A binder for this ferredoxin from Bacillaceae faced a chemical problem: the site was a largely helical surface rich in glutamines and other polar residues. Such side chains offer hydrogen bonds at their tips and nonpolar carbon along their stems, and a binder has to repay the cost of displacing water from them.

Target sequence: MGGQMAIGSSLLHTVQHCEATCEHMVTHLIGLPHDDRRDVQILLVRDCADMCTLMAKYLARDSFFSKALANSCAYVCEQCALECSKFPDQMSQNCAQVCQHCAQACRAFAA

Starting nanobody sequence: DVQLVESGGGSVQAGGSLRLSCAASGRTSSFGISAWFRQAPGKEREFVVAILGYNGLKSYADSVKGRFTISVDNAKDTVYLQMNSLKPEDTAVYYCAALAFNEDTGEPSDYWGLGTQVTVSS

This is the structural model for those sequences.
């Protein structure tokens, strides 16, 4: 592992990027004409953003519970990724991949 | 650069089966998400199925659940869609999609094939 903070900084950046991407996604969706097909997507991106926010806090302070939270965060991000992947618009596809990458990173950290 | 090529499309009668393939060429990095979409004439492109590459978790559209199965052969960089019990409503151009995350730039990217026609006659 290179550098003093490389592992912690890399995952911290990943979860913060996912949080911001999910916040942007929900903001975009609520600005569109209502579409019932997106209701589950909206709920999941909100939950994913919240999980990533808490995950970032735990990583920053080296919480004793960071690995336990990371497993829960990964699960939420996996579900969010699958839901976003259902929608062919570019923003949803980008969000899906960011969430999948975050989930994978959280799983690797918790292992 | 990554190119996706679908194959295996064709015409079948209702109740029949087809197996679609999506081969990736060029850069062979693993994809985070692989998916199939379809588009019938005059309709919007619709989701069929997605699979997460790292753990195999899948999500199917309700209209194909129990009839279609996605699988991945990582050695061949190929994604398959086994379509059973085909119905006339399944008639569409089928597109594969692959979603990747660039670790160096932090940017997601998506790749789409040109599509393969599936026609199911009554």
């Amino acid at each position: 592992m290179g550098g003093q903070m490389a592992i912690g900084s890399s995952l911290l950046h990943t979860v913060q990027h996912c949080e911001a991407t999910c916040e942007h996604m929900v903001t975009h969706l609520i600005g569109l004409p209502h579409d019932d097909r997106r209701d589950v997507q909206i709920l999941l991106v909100r939950d994913c953003a919240d999980m990533c926010t808490l995950m970032a806090k735990y990583l920053a302070r080296d919480s004793f519970f960071s690995k336990a939270l990371a497993n829960s965060c990964a699960y939420v991000c996996e579900q969010c990724a699958l839901e976003c992947s259902k929608f062919p618009d570019q923003m949803s596809q980008n969000c899906a991949q960011v969430c999948q990458h975050c989930a994978q990173a959280c799983r690797a950290f918790a292992a | 650069d990554v190119q996706l090529v679908e194959s295996g499309g064709g015409s079948v009668q209702a109740g029949g089966s087809l197996r679609l393939s999506c081969a990736a060429s060029g850069r062979t990095s693993s994809f985070g998400i692989s998916a199939w979409f379809r588009q019938a004439p005059g309709k919007e492109r619709e989701f069929v199925v997605a699979i997460l590459g790292y753990n195999g978790l899948k999500s199917y559209a309700d209209s194909v659940k129990g009839r279609f199965t996605i699988s991945v052969d990582n050695a061949k960089d190929t994604v398959y869609l086994q379509m059973n019990s085909l119905k006339p409503e399944d008639t569409a151009v089928y597109y594969c999609a692959a979603l990747a995350f660039n670790e160096d730039t932090g940017e997601p990217s998506d790749y789409w094939g040109l599509g393969t026609q599936v026609t199911v006659s009554s």

Residues were numbered sequentially along each chain, without an antibody numbering scheme. All structures were computed, and the effects on binding were estimated from them without any experimental test.

In the starting model, the nanobody's three binding loops, CDR1, CDR2 and CDR3, met the target together with part of the framework. Every replacement was made in the binder, and each mutant was compared with the parent sequence, meaning the best design up to that point.

## Mutant 1

K58->T in CDR2 and L99->M in CDR3 were together predicted to strengthen binding, and both entered the parent sequence. Threonine only grazed target L82, as lysine had, and methionine kept leucine's packing against target Q93 and Q97. Binder L57 lost its contact with L82. The flexible methionine may have fitted the glutamine stems better, but the contacts did not account for the gain.

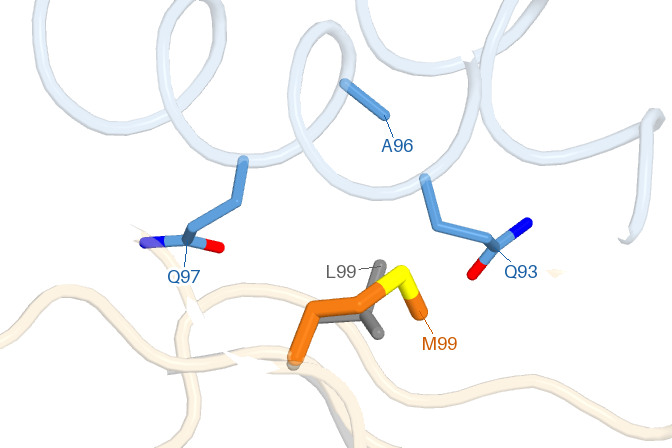
L99->M beside target Q93, A96 and Q97, with the old side chain in gray, the new one in orange and target residues in blue. Here and below, any dashes link polar atoms that lie close in one sampled model; only those that persist from model to model count as bonds in the text.

## Mutant 2

Combining A50->L in CDR2 with A100->K in CDR3 was predicted to weaken binding greatly, so neither was kept. Leucine pressed against target L82 and S85, which alanine had only brushed, while lysine remained marginal to target Q97. Binder F47 lost its packing on S85, and binder L52 lost target E78 and Q100. The added bulk may have displaced its neighbors, although neither replacement was tried alone.

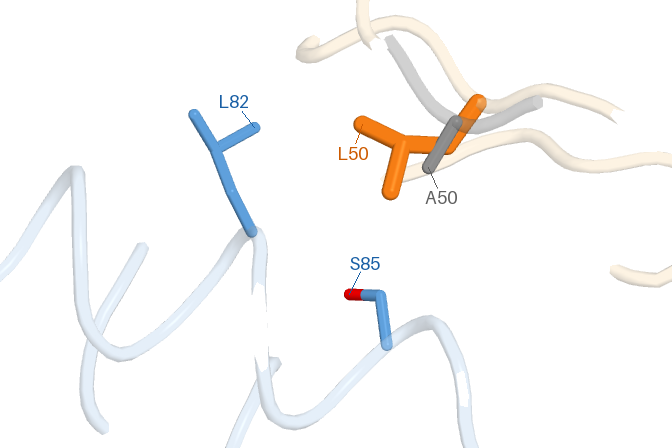
A50->L beside target L82 and S85.

## Mutant 3

T58->K in CDR2 with F101->L in CDR3 left predicted binding about the same, and the parent sequence stood. The restored lysine hardly reached target L82. Leucine kept phenylalanine's packing on target Q97 and H101 but lost target H17, suggesting that the ring's extra reach was dispensable.

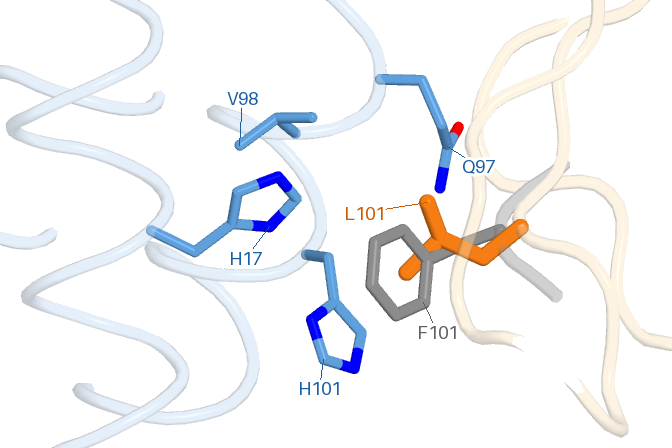
F101->L among target H17, Q97, V98 and H101.

## Mutant 4

The single replacement F31->I in CDR1 was predicted to strengthen binding and joined the parent sequence. Neither side chain touched the target consistently, so contacts offered no explanation. A smaller, branched residue might have changed how the loop settled.

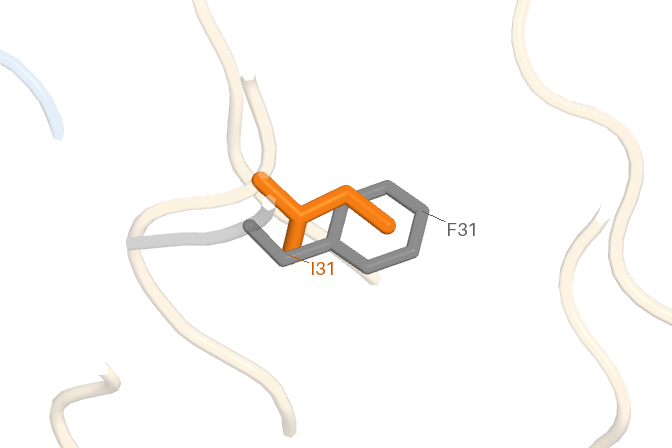
F31->I, with no target residue near enough to be drawn.

## Mutant 5

I33->V in CDR1 was predicted to weaken binding sharply and was discarded. Valine still packed against target A96 and Q100 and added a backbone hydrogen bond to target Q97, while binder D110 lost its packing on target Q93. Valine is just one carbon smaller than isoleucine, so the large penalty suggested a close fit beside the small A96, where a slight gap could be costly.

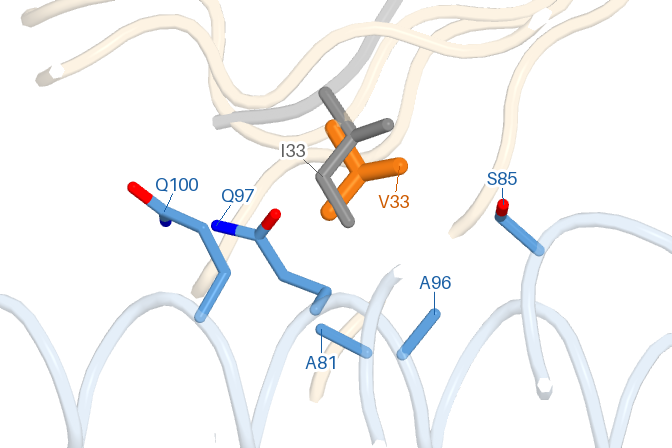
I33->V among target A81, S85, A96, Q97 and Q100.

## Mutant 6

Pairing I33->V with E103->P in CDR3 was also predicted to weaken binding greatly, and the parent sequence was retained. Valine again touched target A96 and Q100 and bonded to Q97 through its backbone. Neither glutamate nor proline at binder position 103 made a lasting contact. The valine alone had already produced a large loss, and proline did not rescue it.

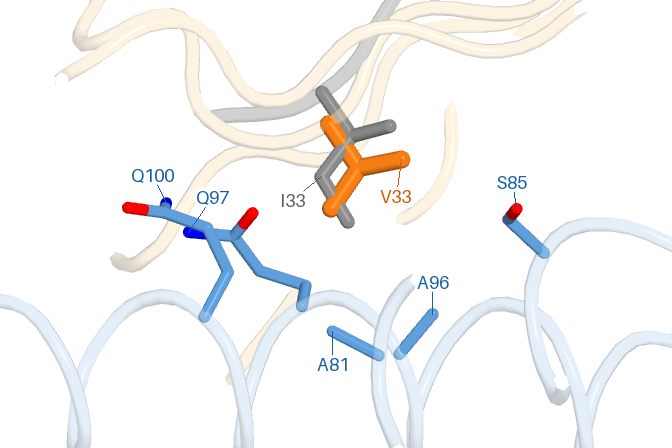
I33->V in this double mutant, near target A96, Q97 and Q100.

## Mutant 7

The CDR3 replacements D104->E and D110->S were predicted to strengthen binding, and both were carried forward. Position 104 had no stable target contact either way. Aspartate at 110 had packed against target Q90 and Q93, whereas serine gave up Q90 but both packed on Q93 and hydrogen-bonded to it. A neutral hydroxyl is cheaper to strip of water than a carboxylate, which may have helped, though its share was not isolated.

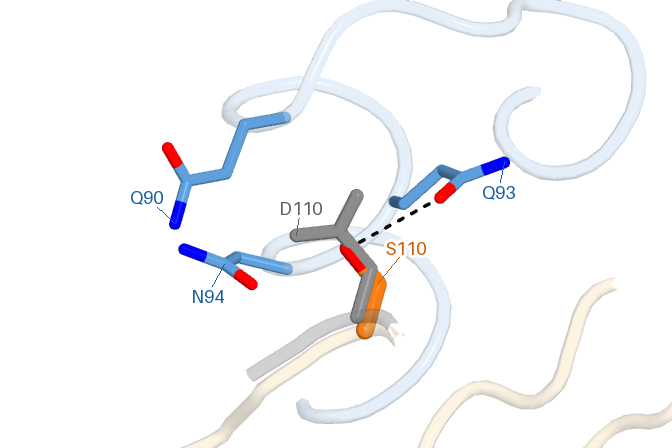
D110->S beside target Q90, Q93 and N94.

## Mutant 8

P108->I in CDR3 was predicted to weaken binding, so the proline stayed. Isoleucine packed on the same target residues, N94, Q97 and V98. Binder L52 gained contact with target Q100, but binder G32 lost its backbone hydrogen bond to Q97. Proline's ring restricts the backbone, and it may have held the loop in a shape that suited this helix.

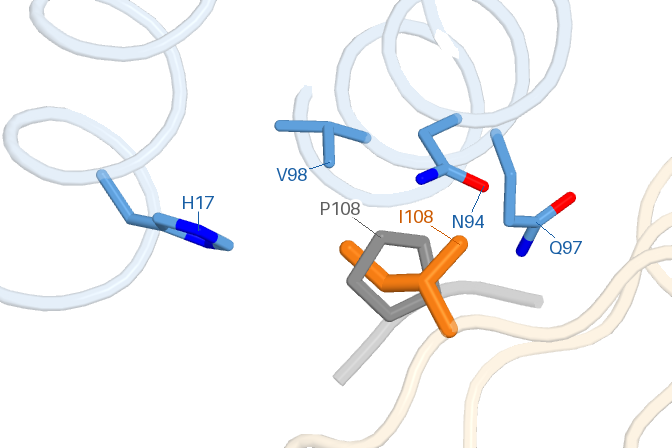
P108->I near target H17, N94, Q97 and V98.

## Mutant 9

Predicted binding was essentially unchanged by F101->M in CDR3, which was not adopted. Methionine preserved the packing on target Q97 and H101 and added V98, while binder E103 lost a hydrogen bond it had been making to H101. A flexible nonpolar chain apparently covered this patch as well as an aromatic ring did.

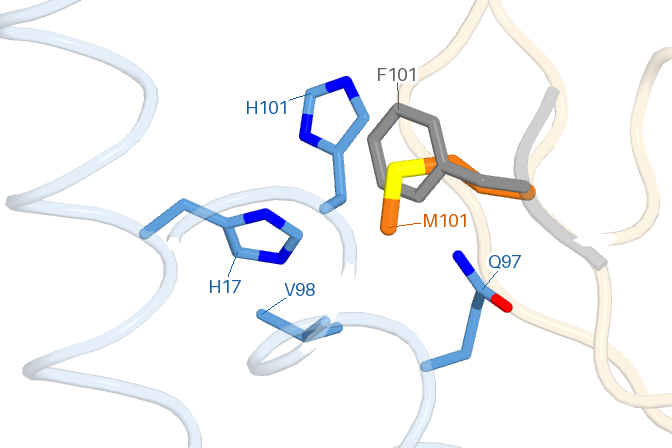
F101->M among target H17, Q97, V98 and H101.

## Mutant 10

Y54->F and T58->S, both in CDR2, made little difference to predicted binding and were set aside. Removing tyrosine's hydroxyl removed its hydrogen bond to target E78, but the ring still lay against target E78, Q100, A103, Q104 and R107. Serine, like threonine, only skimmed target L82, and binder F101 picked up target H17. The ring's packing seemed to matter more than its hydroxyl.

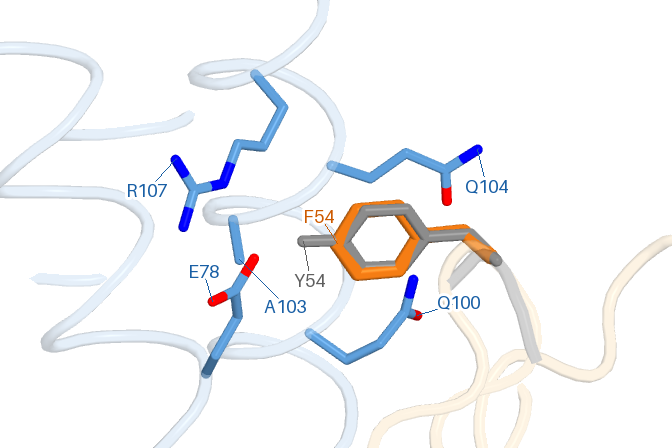
Y54->F against target E78, Q100, A103, Q104 and R107.

## Mutant 11

Together, I33->H in CDR1 and M99->T in CDR3 were predicted to weaken binding, and both were dropped. Histidine kept target A96, lost Q100, and packed on and hydrogen-bonded to Q93 and Q97, the latter through its backbone. Threonine touched Q97 in place of methionine's contacts with target S85 and Q93.

Around them, binder S110 switched its hydrogen bond from Q93 to target N94, and binder E103 lost its bond to target H101. Binder L52 gained target A81 and Q100, while binder Y54 lost Q100. The new polar contacts apparently did not repay the rearranged nonpolar packing.

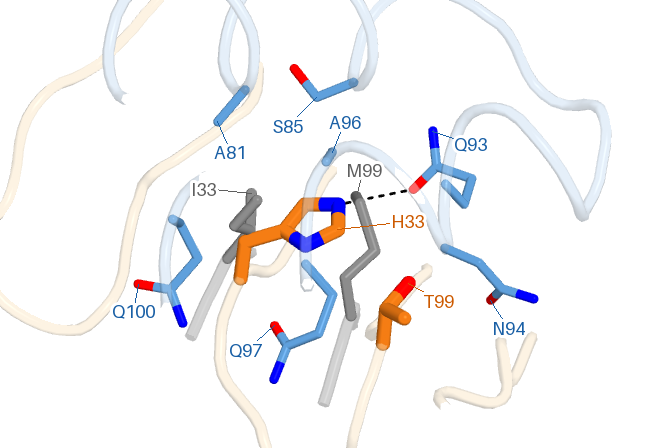
I33->H and M99->T near target S85, Q93, A96, Q97 and Q100.

## Mutant 12

I33->S in CDR1 with G106->Q in CDR3 was predicted to weaken binding severely, leaving the parent sequence in place. Serine abandoned target A96 and Q100 and scarcely met Q97. Glutamine packed on target H13, whereas glycine had only grazed H17. Binder G32 and S110 lost their hydrogen bonds to target Q97 and Q93, and binder M99 shifted from target S85 toward Q97. Serine probably left isoleucine's space unfilled, although losing a flexible glycine could also have contributed.

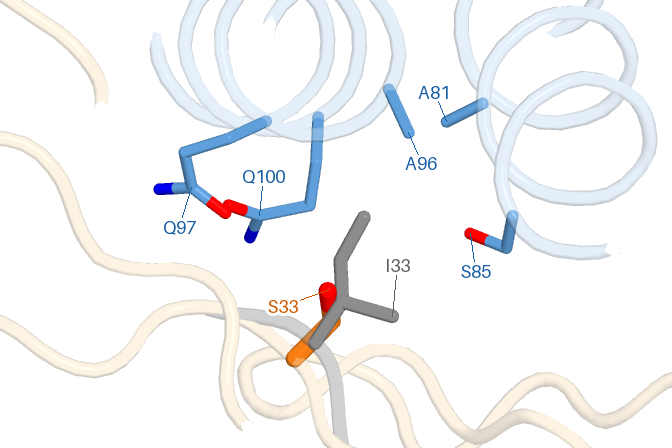
I33->S among target A81, S85, A96, Q97 and Q100.

## Mutant 13

The CDR3 pair F101->I and E103->P had no appreciable effect on predicted binding and was not kept. Isoleucine retained target Q97 and H101 and added V98, while proline gave up glutamate's hydrogen bond to H101. Binder I33 gained a backbone bond to Q97, and binder P108 lost its packing there. Neither the aromatic ring nor the glutamate's bond appeared essential.

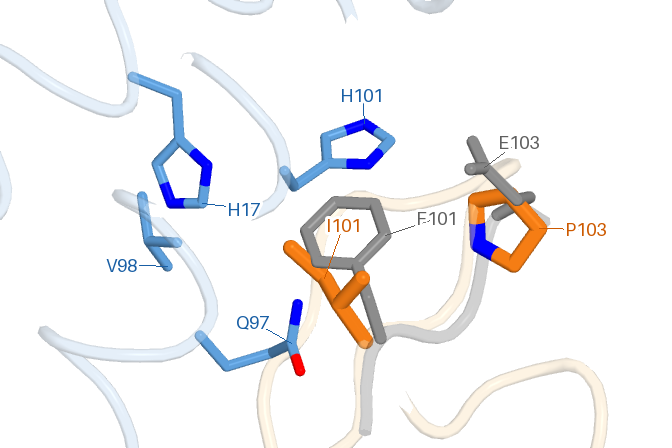
F101->I and E103->P near target H17, Q97, V98 and H101.

## Mutant 14

With L52->M in CDR2, predicted binding stayed roughly level, and leucine was retained. Methionine kept target E78 and L82 and extended to Q100. Binder I33 gained target A81, but binder Y54 lost target A103 and binder S59 lost L82. The longer chain seemed to redistribute packing without improving it.

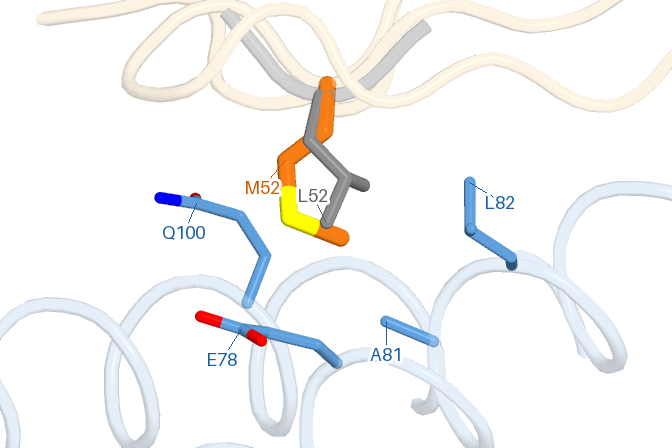
L52->M beside target E78, A81, L82 and Q100.

## Mutant 15

F101->I with N102->D, both in CDR3, was about neutral for predicted binding, so the parent sequence stood. Isoleucine again added target V98 to the contacts with Q97 and H101, and at Q97 binder I33 gained a backbone bond while binder P108 lost its packing. Neither residue at binder position 102 engaged the target steadily, which may explain why the new charge was tolerated.

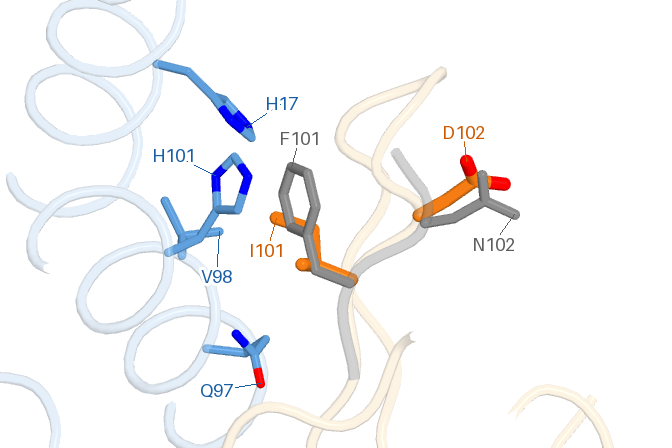
F101->I and N102->D near target H17, Q97, V98 and H101.

## Mutant 16

E103->Y and S110->D in CDR3 were predicted to weaken binding and were not carried forward. Tyrosine packed on target H101 instead of hydrogen-bonding to it. Aspartate still touched target Q93 but lacked serine's hydrogen bond, and binder M99 gained target Q97. Because other mutants had lost the H101 bond at little cost, the aspartate was the likelier cause, though a penalty from tyrosine could not be excluded.

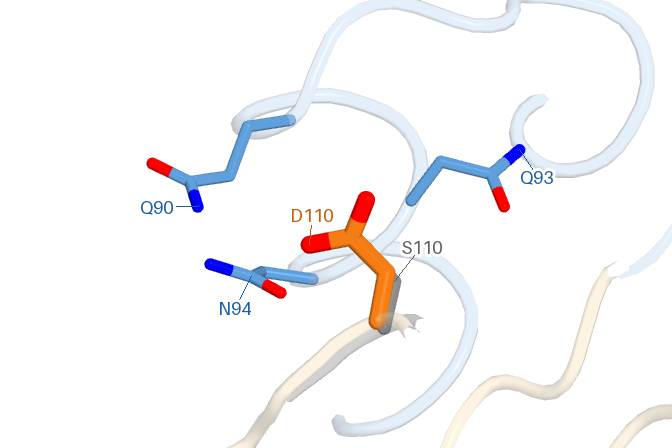
S110->D beside target Q90, Q93 and N94.

## Mutant 17

I33->E in CDR1 combined with P108->S in CDR3 was predicted to weaken binding greatly, and neither was adopted. Glutamate traded the packing on target A96 and Q100 for contact with S85 and a backbone hydrogen bond to Q100. Serine lost proline's packing on target N94, Q97 and V98, just brushing Q97. Binder G32 also lost its bond to Q97, and binder Y54 and M99 lost target R107 and S85, respectively. Placing polar residues at both nonpolar positions probably undermined the fit, but the blame could not be divided.

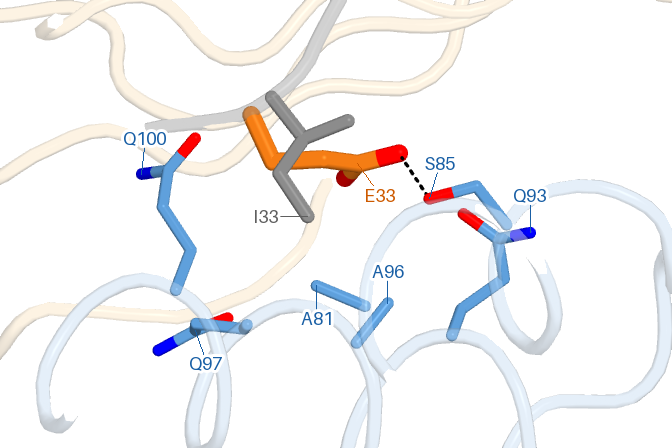
I33->E among target A81, S85, Q93, A96, Q97 and Q100.

## The best design and the target's preferences

The best design was mutant 7, which carried F31->I, K58->T, L99->M, D104->E and D110->S. It was predicted to bind far more strongly than the starting nanobody, and its interface was modeled with confidence.

Final sequence: DVQLVESGGGSVQAGGSLRLSCAASGRTSSIGISAWFRQAPGKEREFVVAILGYNGLTSYADSVKGRFTISVDNAKDTVYLQMNSLKPEDTAVYYCAAMAFNEETGEPSSYWGLGTQVTVSS

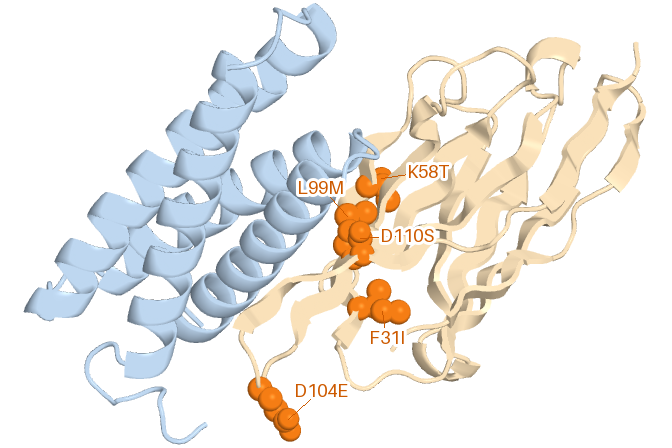
The whole final complex, with the target in pale blue, the binder in pale orange and side chains that differ from the start as orange spheres.

The predictions favored closely fitted nonpolar side chains on this polar surface. The clearest preferences were binder I33 against target A96 and Q100, and binder P108 against target N94, Q97 and V98. Binder position 101 accepted several sizable nonpolar residues over target Q97 and H101, position 52 took leucine or methionine beside target E78 and L82, and position 54 took either aromatic ring tried. Isoleucine was favored at 31 without touching the target. Methionine at 99 and a small, neutral serine at 110, both against target Q93, were favored only as parts of pairs.

Other binder contacts persisted but were never varied: F37 and F47 around target K86, the salt bridge from E44 to target R37, and the hydrogen bond from N55 to target E78.

The predictions argued against smaller, polar or charged residues at binder position 33, against replacing proline 108, and against adding bulk at 50 and 100 together. They also disfavored trading snug packing for extra hydrogen bonds.